# Tuning an antibody against a polyketide cyclase family protein

The target is a Hyphomicrobiales protein of the polyketide cyclase / dehydrase and lipid transport family, or possibly one domain of it. The site spans a helical surface, a neighboring strand and nearby loops, mixing charged and aromatic side chains with exposed backbone.

Target sequence: MAVNFQVVGIFYKTQVDLGQVGGNTVGDIIEYLYRADPTFYRSYMIADGNQIISMLGVRQVNPFSGRTGIQYPAGFYGLTQTFTSPTPNPYTVWQYYLSDQNNVRQPTSGDLSYTQAQVQDGWSIIWRLVTILNGPGNLSKRLKQFDTKLVTDLTGTP

The binder is an antibody Fv with a heavy chain (HC) and a light chain (LC), each numbered sequentially.

Starting design: VH: EVQLVQSGAEVKKPGASVKVSCKASGYTFTSNYIHWVRQAPGQGLEWIGGINPNVGKTFYRRKFQGRVTMTADTSTSTVYMELSSLRSEDTAVYYCARAIDGFGALDYWGQGTLVTVSS VL: DVQVTQSPSSLSASVGDRVTITCRSSESSSSGNLRATWSWYLHKPGKAPQLLIYEDTNRYSGVPDRFSGSGSGTDFTLTISSLQPEDFATYYCQQSRLYTSTFGQGTKVEIK

Predicted structure:
């Protein structure tokens, strides 16, 4: 049974075998995909001792259709968060969400860096670029508030 | 406050085995791979392999395949590296190090363990 | 196994000099798409190595901005824009790939 991995906003969806990943965290999966899937791209940075994703992207090699049926050309589709120092208002951050094999949303993603978030066979990982209005200016507080309702949310749901 | 503390120096004869320990503290032990790197006298750094301590998955440089075994004990937050069939060219300082991203950026290192192989 | 060639093997320089160290992957025949990342380390006798650059170009926490990483593909470079007394050490690059890693042989930076 595989783990589902999806990045909303860049049109990337795949499945991974944890045996091939050689680990079971969201971070392990991202590092595996970056090296094993030549279409997948990521950038991360270390801020205040925390590893955070800054960019997620995919190089699409075939034309594809979006929500409206409009065909999108092949090319690179990537999004970079705007969380910086000084912190703008609003800002965007990449946020992960976990669901178990029964599609039940898991509550533990709020306090954990993606490098520490564990997953199991059959689970789903969904990354969304989330807009934060009037949010905290440091990474530790931001991680604890990942489900806060905001003015703009690229996912449409948390 | 991340620390990796290794076991003490060892002197071994050719053909023996050595087991070096690396005790981690100051972070969630199971969240990061541990890699092993050695440096023989007058030589550069040489990567030996790594382990994911949460699931026990190991990755070894081909040169060491069949002679090296890495294990992890999550109850003591300790990783072990055992090298068998020792030769004089295995004389080196052995380091454990924590990987940021799983596969190679090593941000915290142990103090090193000198293993001397002599007849 | 992928080999990494680091050059020069040693150099002599004065405080304030710009120093450049280059690493190249000797593996040219990898089938399919090859993705690798590069790290750089400073190593002084009697101490553990210290991470300087991760992810090709990112400075690790606390590393001065005189250190920079650059390059693409198989060729990567560490630059020290203005050498300081504490920078006299041996430097190593590291290439990391899926389930494997390789260090360069080292570059000893000595005072002229």
């Amino acid at each position: 049974m595989a783990v589902n991995f999806q990045v909303v906003g860049i049109f990337y969806k795949t499945q991974v075998d944890l045996g091939q990943v050689g680990g079971n965290t969201v971070g392990d999966i991202i590092e595996y995909l970056y090296r094993a899937d030549p279409t997948f791209y990521r950038s991360y940075m270390i801020a205040d001792g925390n590893q955070i994703i800054s960019m997620l992207g995919v190089r699409q090699v075939n034309p594809f259709s979006g929500r409206t049926g409009i065909q999108y050309p092949a090319g690179f589709y990537g999004l970079t968060q705007t969380f910086t120092s000084p912190t703008p208002n609003p800002y965007t951050v990449w946020q992960y969400y976990l669901s178990d094999q029964n599609n039940v949303r898991q509550p533990t993603s709020g306090d954990l860096s993606y490098t520490q978030a564990q997953v199991q066979d059959g689970w789903s990982i969904i990354w969304r670029l989330v807009t934060i209005l009037n949010g905290p200016g440091n990474l530790s507080k931001r991680l604890k508030q990942f489900d806060t309702k905001l003015v703009t949310d690229l996912t449409g749901t948390p | 406050e991340v620390q990796l503390v290794q076991s003490g120096a060892e002197v071994k004869k050719p053909g023996a085995s050595v087991k070096v320990s690396c005790k981690a503290s100051g972070y969630t032990f199971t969240s990061n791979y541990i890699h092993w790197v050695r440096q023989a006298p007058g030589q550069g750094l040489e990567w030996i392999g790594g382990i994911n301590p949460n699931v026990g998955k190991t990755f070894y440089r081909r040169k060491f395949q069949g002679r090296v075994t890495m294990t992890a004990d999550t109850s003591t937050s300790t990783v072990y590296m055992e090298l068998s069939s020792l030769r004089s060219e295995d004389t080196a300082v052995y380091y454990c190090a924590r990987a940021i991203d799983g596969f190679g950026a090593l941000d915290y290192w142990g103090q090193g363990t000198l293993v001397t192989v002599s007849s | 196994d992928v080999q990494v060639t680091q050059s020069p093997s040693s150099l002599s320089a004065s405080v304030g000099d710009r120093v450049t160290i280059t690493c190249r992957s000797s593996e040219s025949s990898s089938s399919g798409n090859l993705r690798a990342t590069w790290s750089w380390y400073l190593h002084k006798p009697g101490k553990a190595p210290q991470l300087l650059i991760y992810e090709d170009t990112n400075r690790y926490s606390g590393v001065p901005d005189r250190f920079s990483g650059s390059g693409s593909g198989t060729d990567f470079t560490l630059t020290i824009s203005s050498l300081q007394p504490e920078d006299f050490a041996t430097y190593y690059c590291q290439q990391s790939r899926l389930y494997t890693s390789t260090f360069g042989q080292g570059t000893k930076v000595e005072i002229k």

Each candidate is built on the current lead, the best design so far. All structures and binding changes here are computed predictions, not laboratory observations.

## 1. HC Y33S

The first swap is HC Y33S, and the result is a far looser predicted binder than the starting design. In CDR-H1, the tyrosine hydrogen bonds to the backbone of target G22. Serine keeps a hydroxyl but is probably too short to bridge that gap, and the model finds no reliable placement for the antibody. The tyrosine stays.

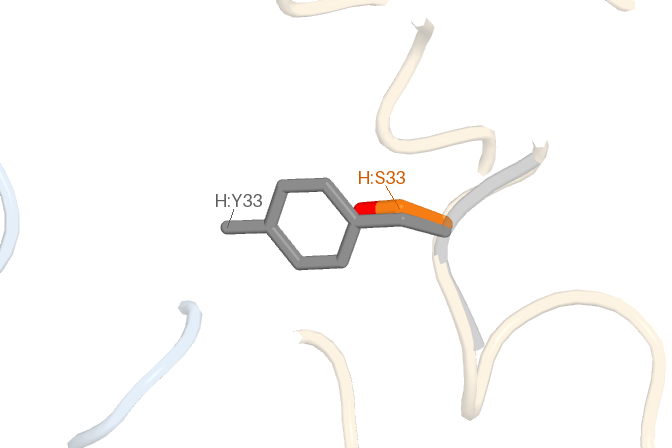
HC Y33S with the old binder overlaid on the new pose, old side chain gray and new orange; target residues, blue in close-ups, are too distant to appear. Dashes in these pictures mark polar contacts in a single prediction; the text follows the consensus of the predictions, so the two can differ.

## 2. HC I100V and HC F103L

The variant with HC I100V and HC F103L is predicted to engage the target far less strongly than the current lead. Within CDR-H3, I100 rests against target Y44, and F103 against target E31 and R35. Both replacements are hydrophobic but smaller, which may leave gaps. The binding mode becomes uncertain, and the pair is dropped without showing which swap is responsible.

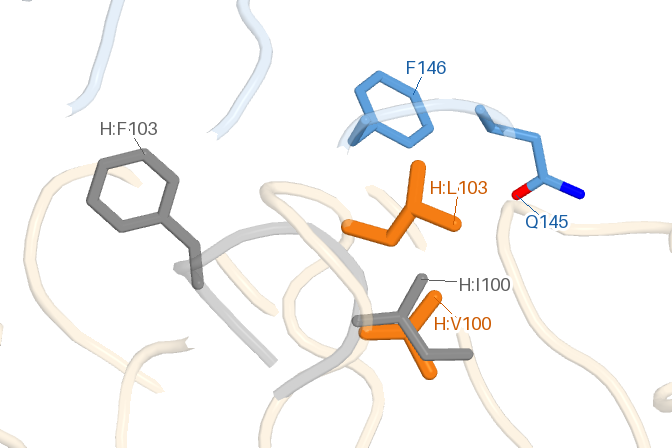
HC I100V and HC F103L, old binder overlaid on the new pose, with target Q145 and F146.

## 3. LC R35D

With LC R35D, predicted binding is sharply diminished. This CDR-L1 arginine hydrogen bonds to the backbone of target Y34, P38 and F40 and lies against Y34 and Y41. Arginine can donate to several carbonyls at once, which short, negative aspartate cannot do. That loss plausibly explains why no convincing complex forms, and the arginine is kept.

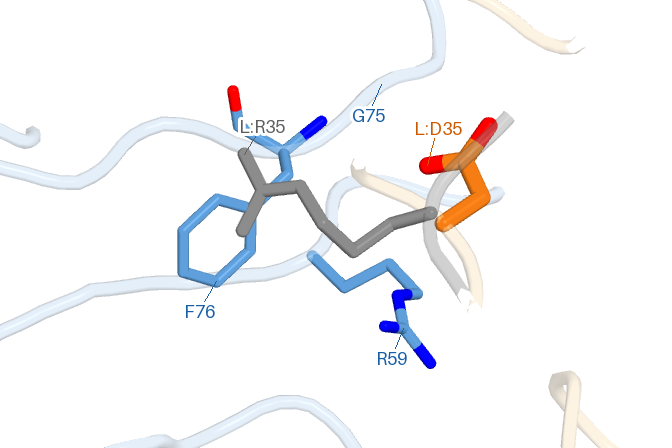
LC R35D, old binder overlaid on the new pose, with target R59, G75 and F76.

## 4. LC Y99T

The effect of LC Y99T on modelled binding is strongly negative. From CDR-L3, the tyrosine hydrogen bonds to the backbone of target Q20. Threonine likely holds its hydroxyl too close to the loop to do the same. The antibody's placement becomes unreliable, and the lead is unchanged.

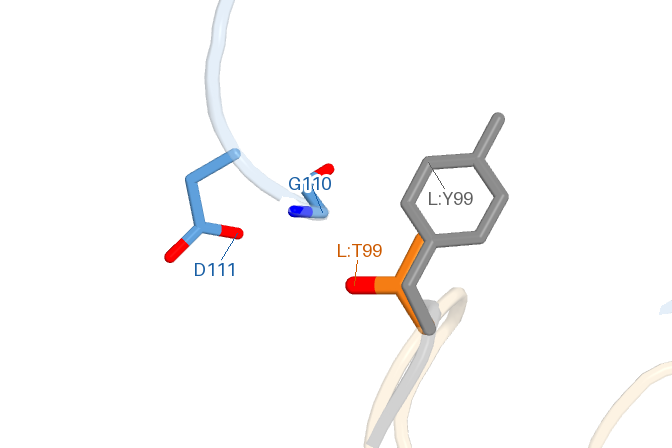
LC Y99T, old binder overlaid on the new pose, with target G110 and D111.

## 5. HC F103D and LC R35F

This candidate pairs HC F103D with LC R35F, giving a far looser predicted binder with no trustworthy pose. The aspartate would put negative charge where HC F103 meets target E31. The LC phenylalanine might pack against the target's tyrosines, but cannot replace the arginine's hydrogen bonds. Either swap could be responsible, and neither is kept.

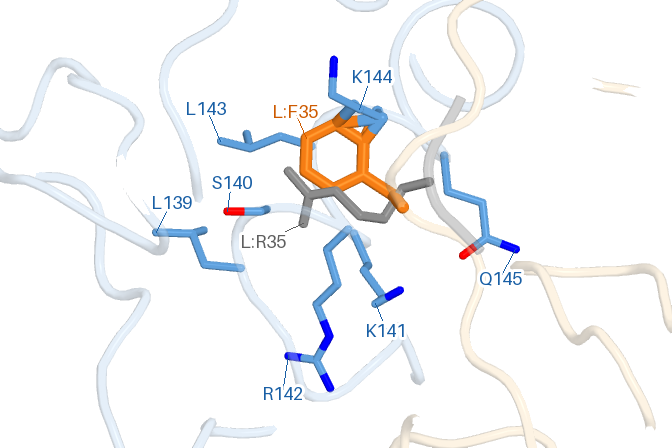
LC R35F, old binder overlaid on the new pose, with target L139 through Q145.

## 6. HC I100N

The HC I100N variant is expected to engage the target far less strongly than the current lead. Asparagine is close to isoleucine in size, but its polar amide is probably a poor substitute for hydrocarbon against target Y44. The model cannot settle on a complex, and isoleucine remains.

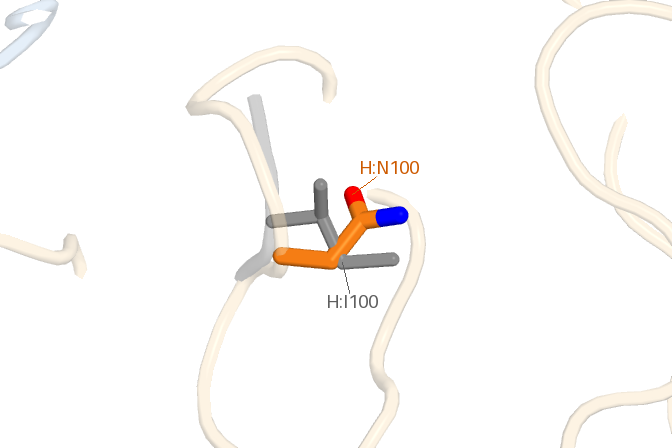
HC I100N, old binder overlaid on the new pose, with no target residue near enough to draw.

## 7. LC R97T

With LC R97T, computed binding is greatly diminished. This CDR-L3 arginine only grazes target R35, yet threonine leaves the antibody without a dependable placement. So slight a contact does not explain the loss. The swap is discarded.

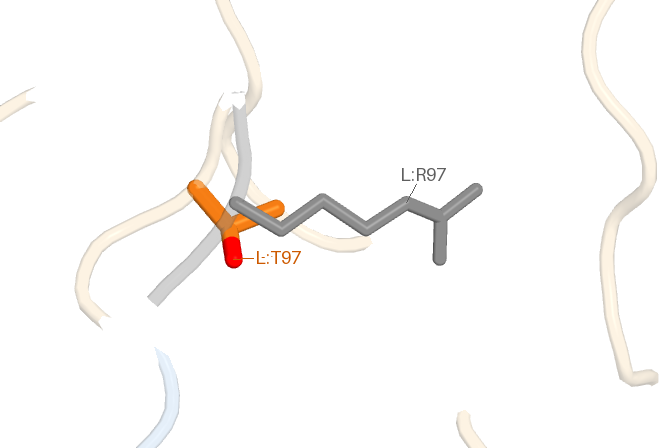
LC R97T, old binder overlaid on the new pose, with no target residue in range.

## 8. HC S31D

The predicted effect of HC S31D on binding is strongly negative. The CDR-H1 serine just brushes target T115 and Q116, and with aspartate the pose is uncertain. The added charge may be unwelcome, though the contacts offer no clear cause. The starting design is still the lead.

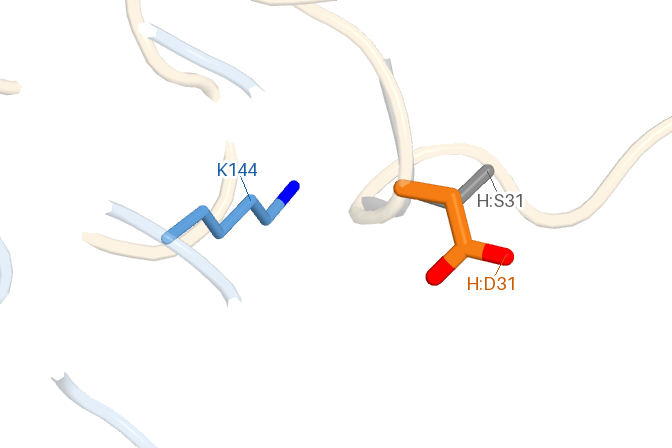
HC S31D, old binder overlaid on the new pose, with target K144.

## 9. LC E55W

The swap under test is LC E55W, and it yields a far looser predicted binder. This CDR-L2 glutamate forms a salt bridge with target R42 and leans on Y44, although it sits near the like charge of target E31. Tryptophan would remove that repulsion, but the lost salt bridge or added bulk presumably costs more. No reliable complex emerges, so glutamate stays.

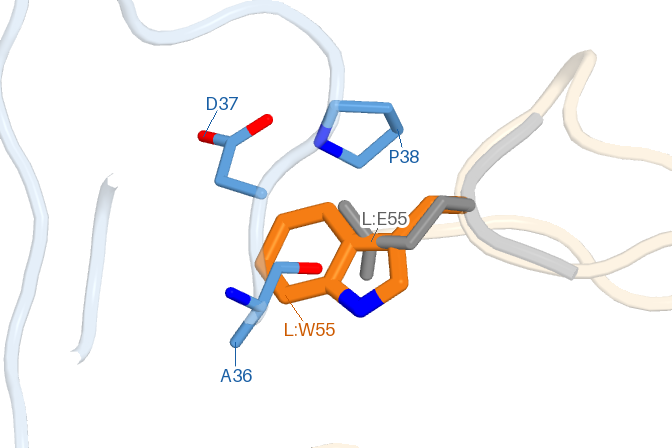
LC E55W, old binder overlaid on the new pose, with target A36, D37 and P38.

## 10. HC D107L and LC G32S

The variant with HC D107L and LC G32S is predicted to engage the target more strongly than the current lead. Neither position, in CDR-H3 and CDR-L1 respectively, touches the target consistently before or after. New packing appears elsewhere: HC I100 reaches target I46 and Q51, and LC R35 settles against target P38.

The swaps may act by adjusting the shapes of their loops, but their contributions cannot be separated. Both carry forward in the new lead.

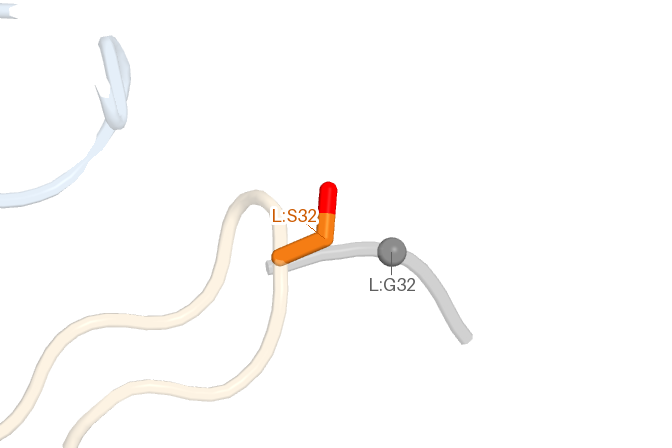
LC G32S, with no target residue close enough to show.

## 11. LC T37A and LC N58G

With LC T37A and LC N58G, predicted binding is diminished. In CDR-L1, T37 hydrogen bonds to target R35, which alanine, lacking a hydroxyl, merely skims. In CDR-L2, glycine gives up the faint contact between N58 and target Y44.

Elsewhere, HC K57 gains a hydrogen bond to the target G19 backbone, the HC F103 backbone gains one to target R35, and HC D101 meets target G27, while HC V55 loses target G23. The gains apparently fail to cover the losses. Neither swap can be blamed alone, and both are dropped.

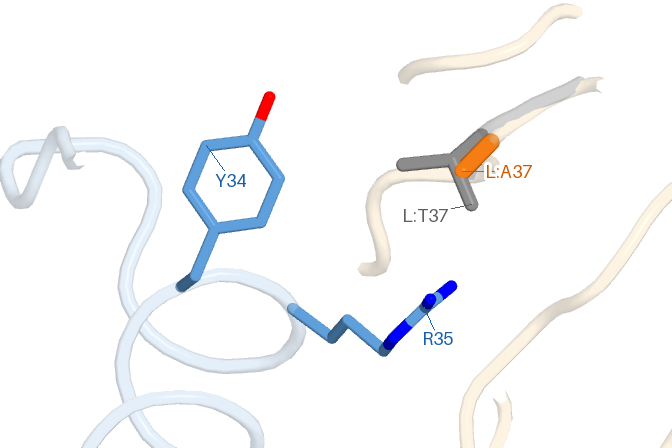
LC T37A with target Y34 and R35.

## 12. HC N54H

The effect of HC N54H on computed binding is negative. In CDR-H2, histidine keeps asparagine's hydrogen bond to target N24 and adds packing there, while HC S31 gains a hydrogen bond to the target Q116 backbone. However, HC V55 comes away from target G23, and HC I100 from target Y44. The larger ring may shift the antibody at the expense of that packing. Asparagine is retained.

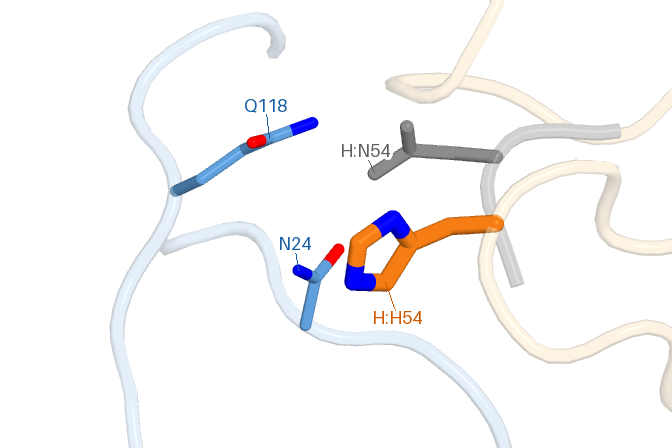
HC N54H with target N24 and Q118.

## 13. HC D101V

Here the swap is HC D101V, and the result is a tighter predicted binder than the current lead. The CDR-H3 aspartate has salt bridges with target R35 and R42, plus a hydrogen bond and packing with Y44. It also presses against target E31, another negative charge.

Valine gives up the polar bonds and nestles against target E31, Y44 and Q51. Relieving the repulsion, and no longer having to strip water from a charged group, probably outweighs the lost bonds. This candidate becomes the lead.

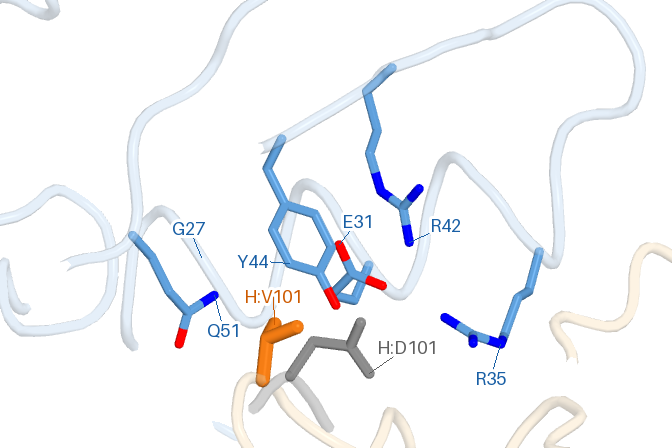
HC D101V with target G27, E31, R35, R42, Y44 and Q51.

## 14. HC A105P

The HC A105P variant is predicted to engage the target more strongly than the current lead. The CDR-H3 alanine makes no lasting contact, and proline only lightly meets target Y44 and I46. More packing appears around it: HC V101 with target G27, HC L107 with target I46, and framework residue LC Y54 with target M45. Proline restricts the backbone, so it may hold the loop in a shape that fits the site. The swap is kept.

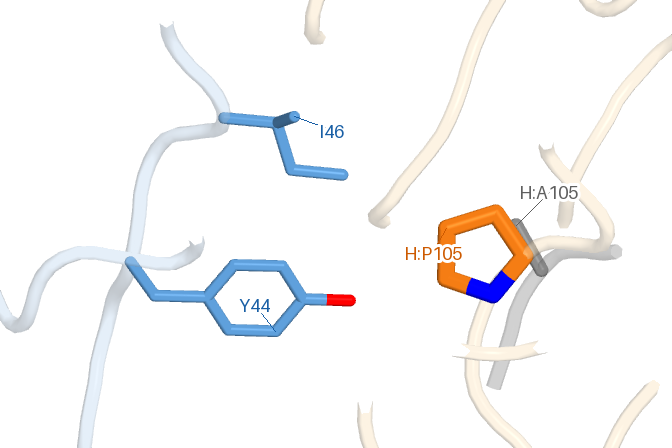
HC A105P with target Y44 and I46.

## The best design

Candidate 14 is the best overall, with far better predicted binding than the start. It carries HC D101V, HC A105P, HC D107L and LC G32S.

Final design: VH: EVQLVQSGAEVKKPGASVKVSCKASGYTFTSNYIHWVRQAPGQGLEWIGGINPNVGKTFYRRKFQGRVTMTADTSTSTVYMELSSLRSEDTAVYYCARAIVGFGPLLYWGQGTLVTVSS VL: DVQVTQSPSSLSASVGDRVTITCRSSESSSSSNLRATWSWYLHKPGKAPQLLIYEDTNRYSGVPDRFSGSGSGTDFTLTISSLQPEDFATYYCQQSRLYTSTFGQGTKVEIK

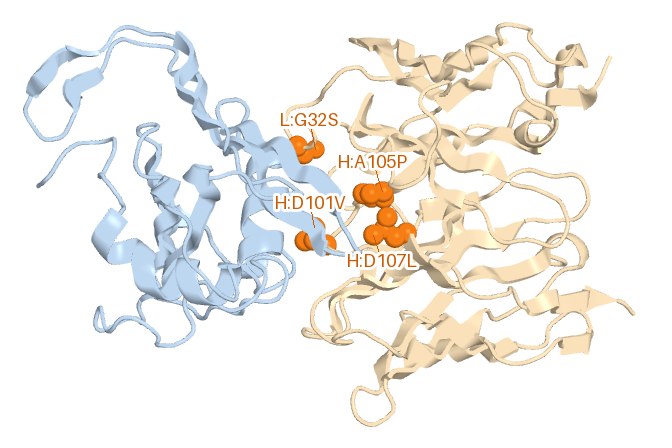
The final complex, target pale blue and binder pale orange, with side chains that differ from the start as orange spheres.

## What this target wants

The predictions favor a hydrophobic CDR-H3. In the final model, HC I100 covers target I46, Q51 and T115, while HC V101 sits against target G27, D28, E31 and T115, an acidic neighborhood where valine fares better than aspartate. HC L107 adds packing at target I46, and proline at HC 105 may steady the loop.

They also favor long hydrogen bond donors that reach the target's backbone: arginine at LC 35 and tyrosine at HC 33 and LC 99. Glutamate at LC 55 pairs with target R42, aromatic LC Y54 lies along target Y44 to I46, and compact polar residues at HC 54 and LC 37 hydrogen bond to target N24 and R35, respectively.

The predictions argue against shortening those long donors, making HC 100 polar, or adding bulk at HC 54 or LC 55. Even lightly engaged positions call for care, since HC S31D and LC R97T both carry large predicted costs.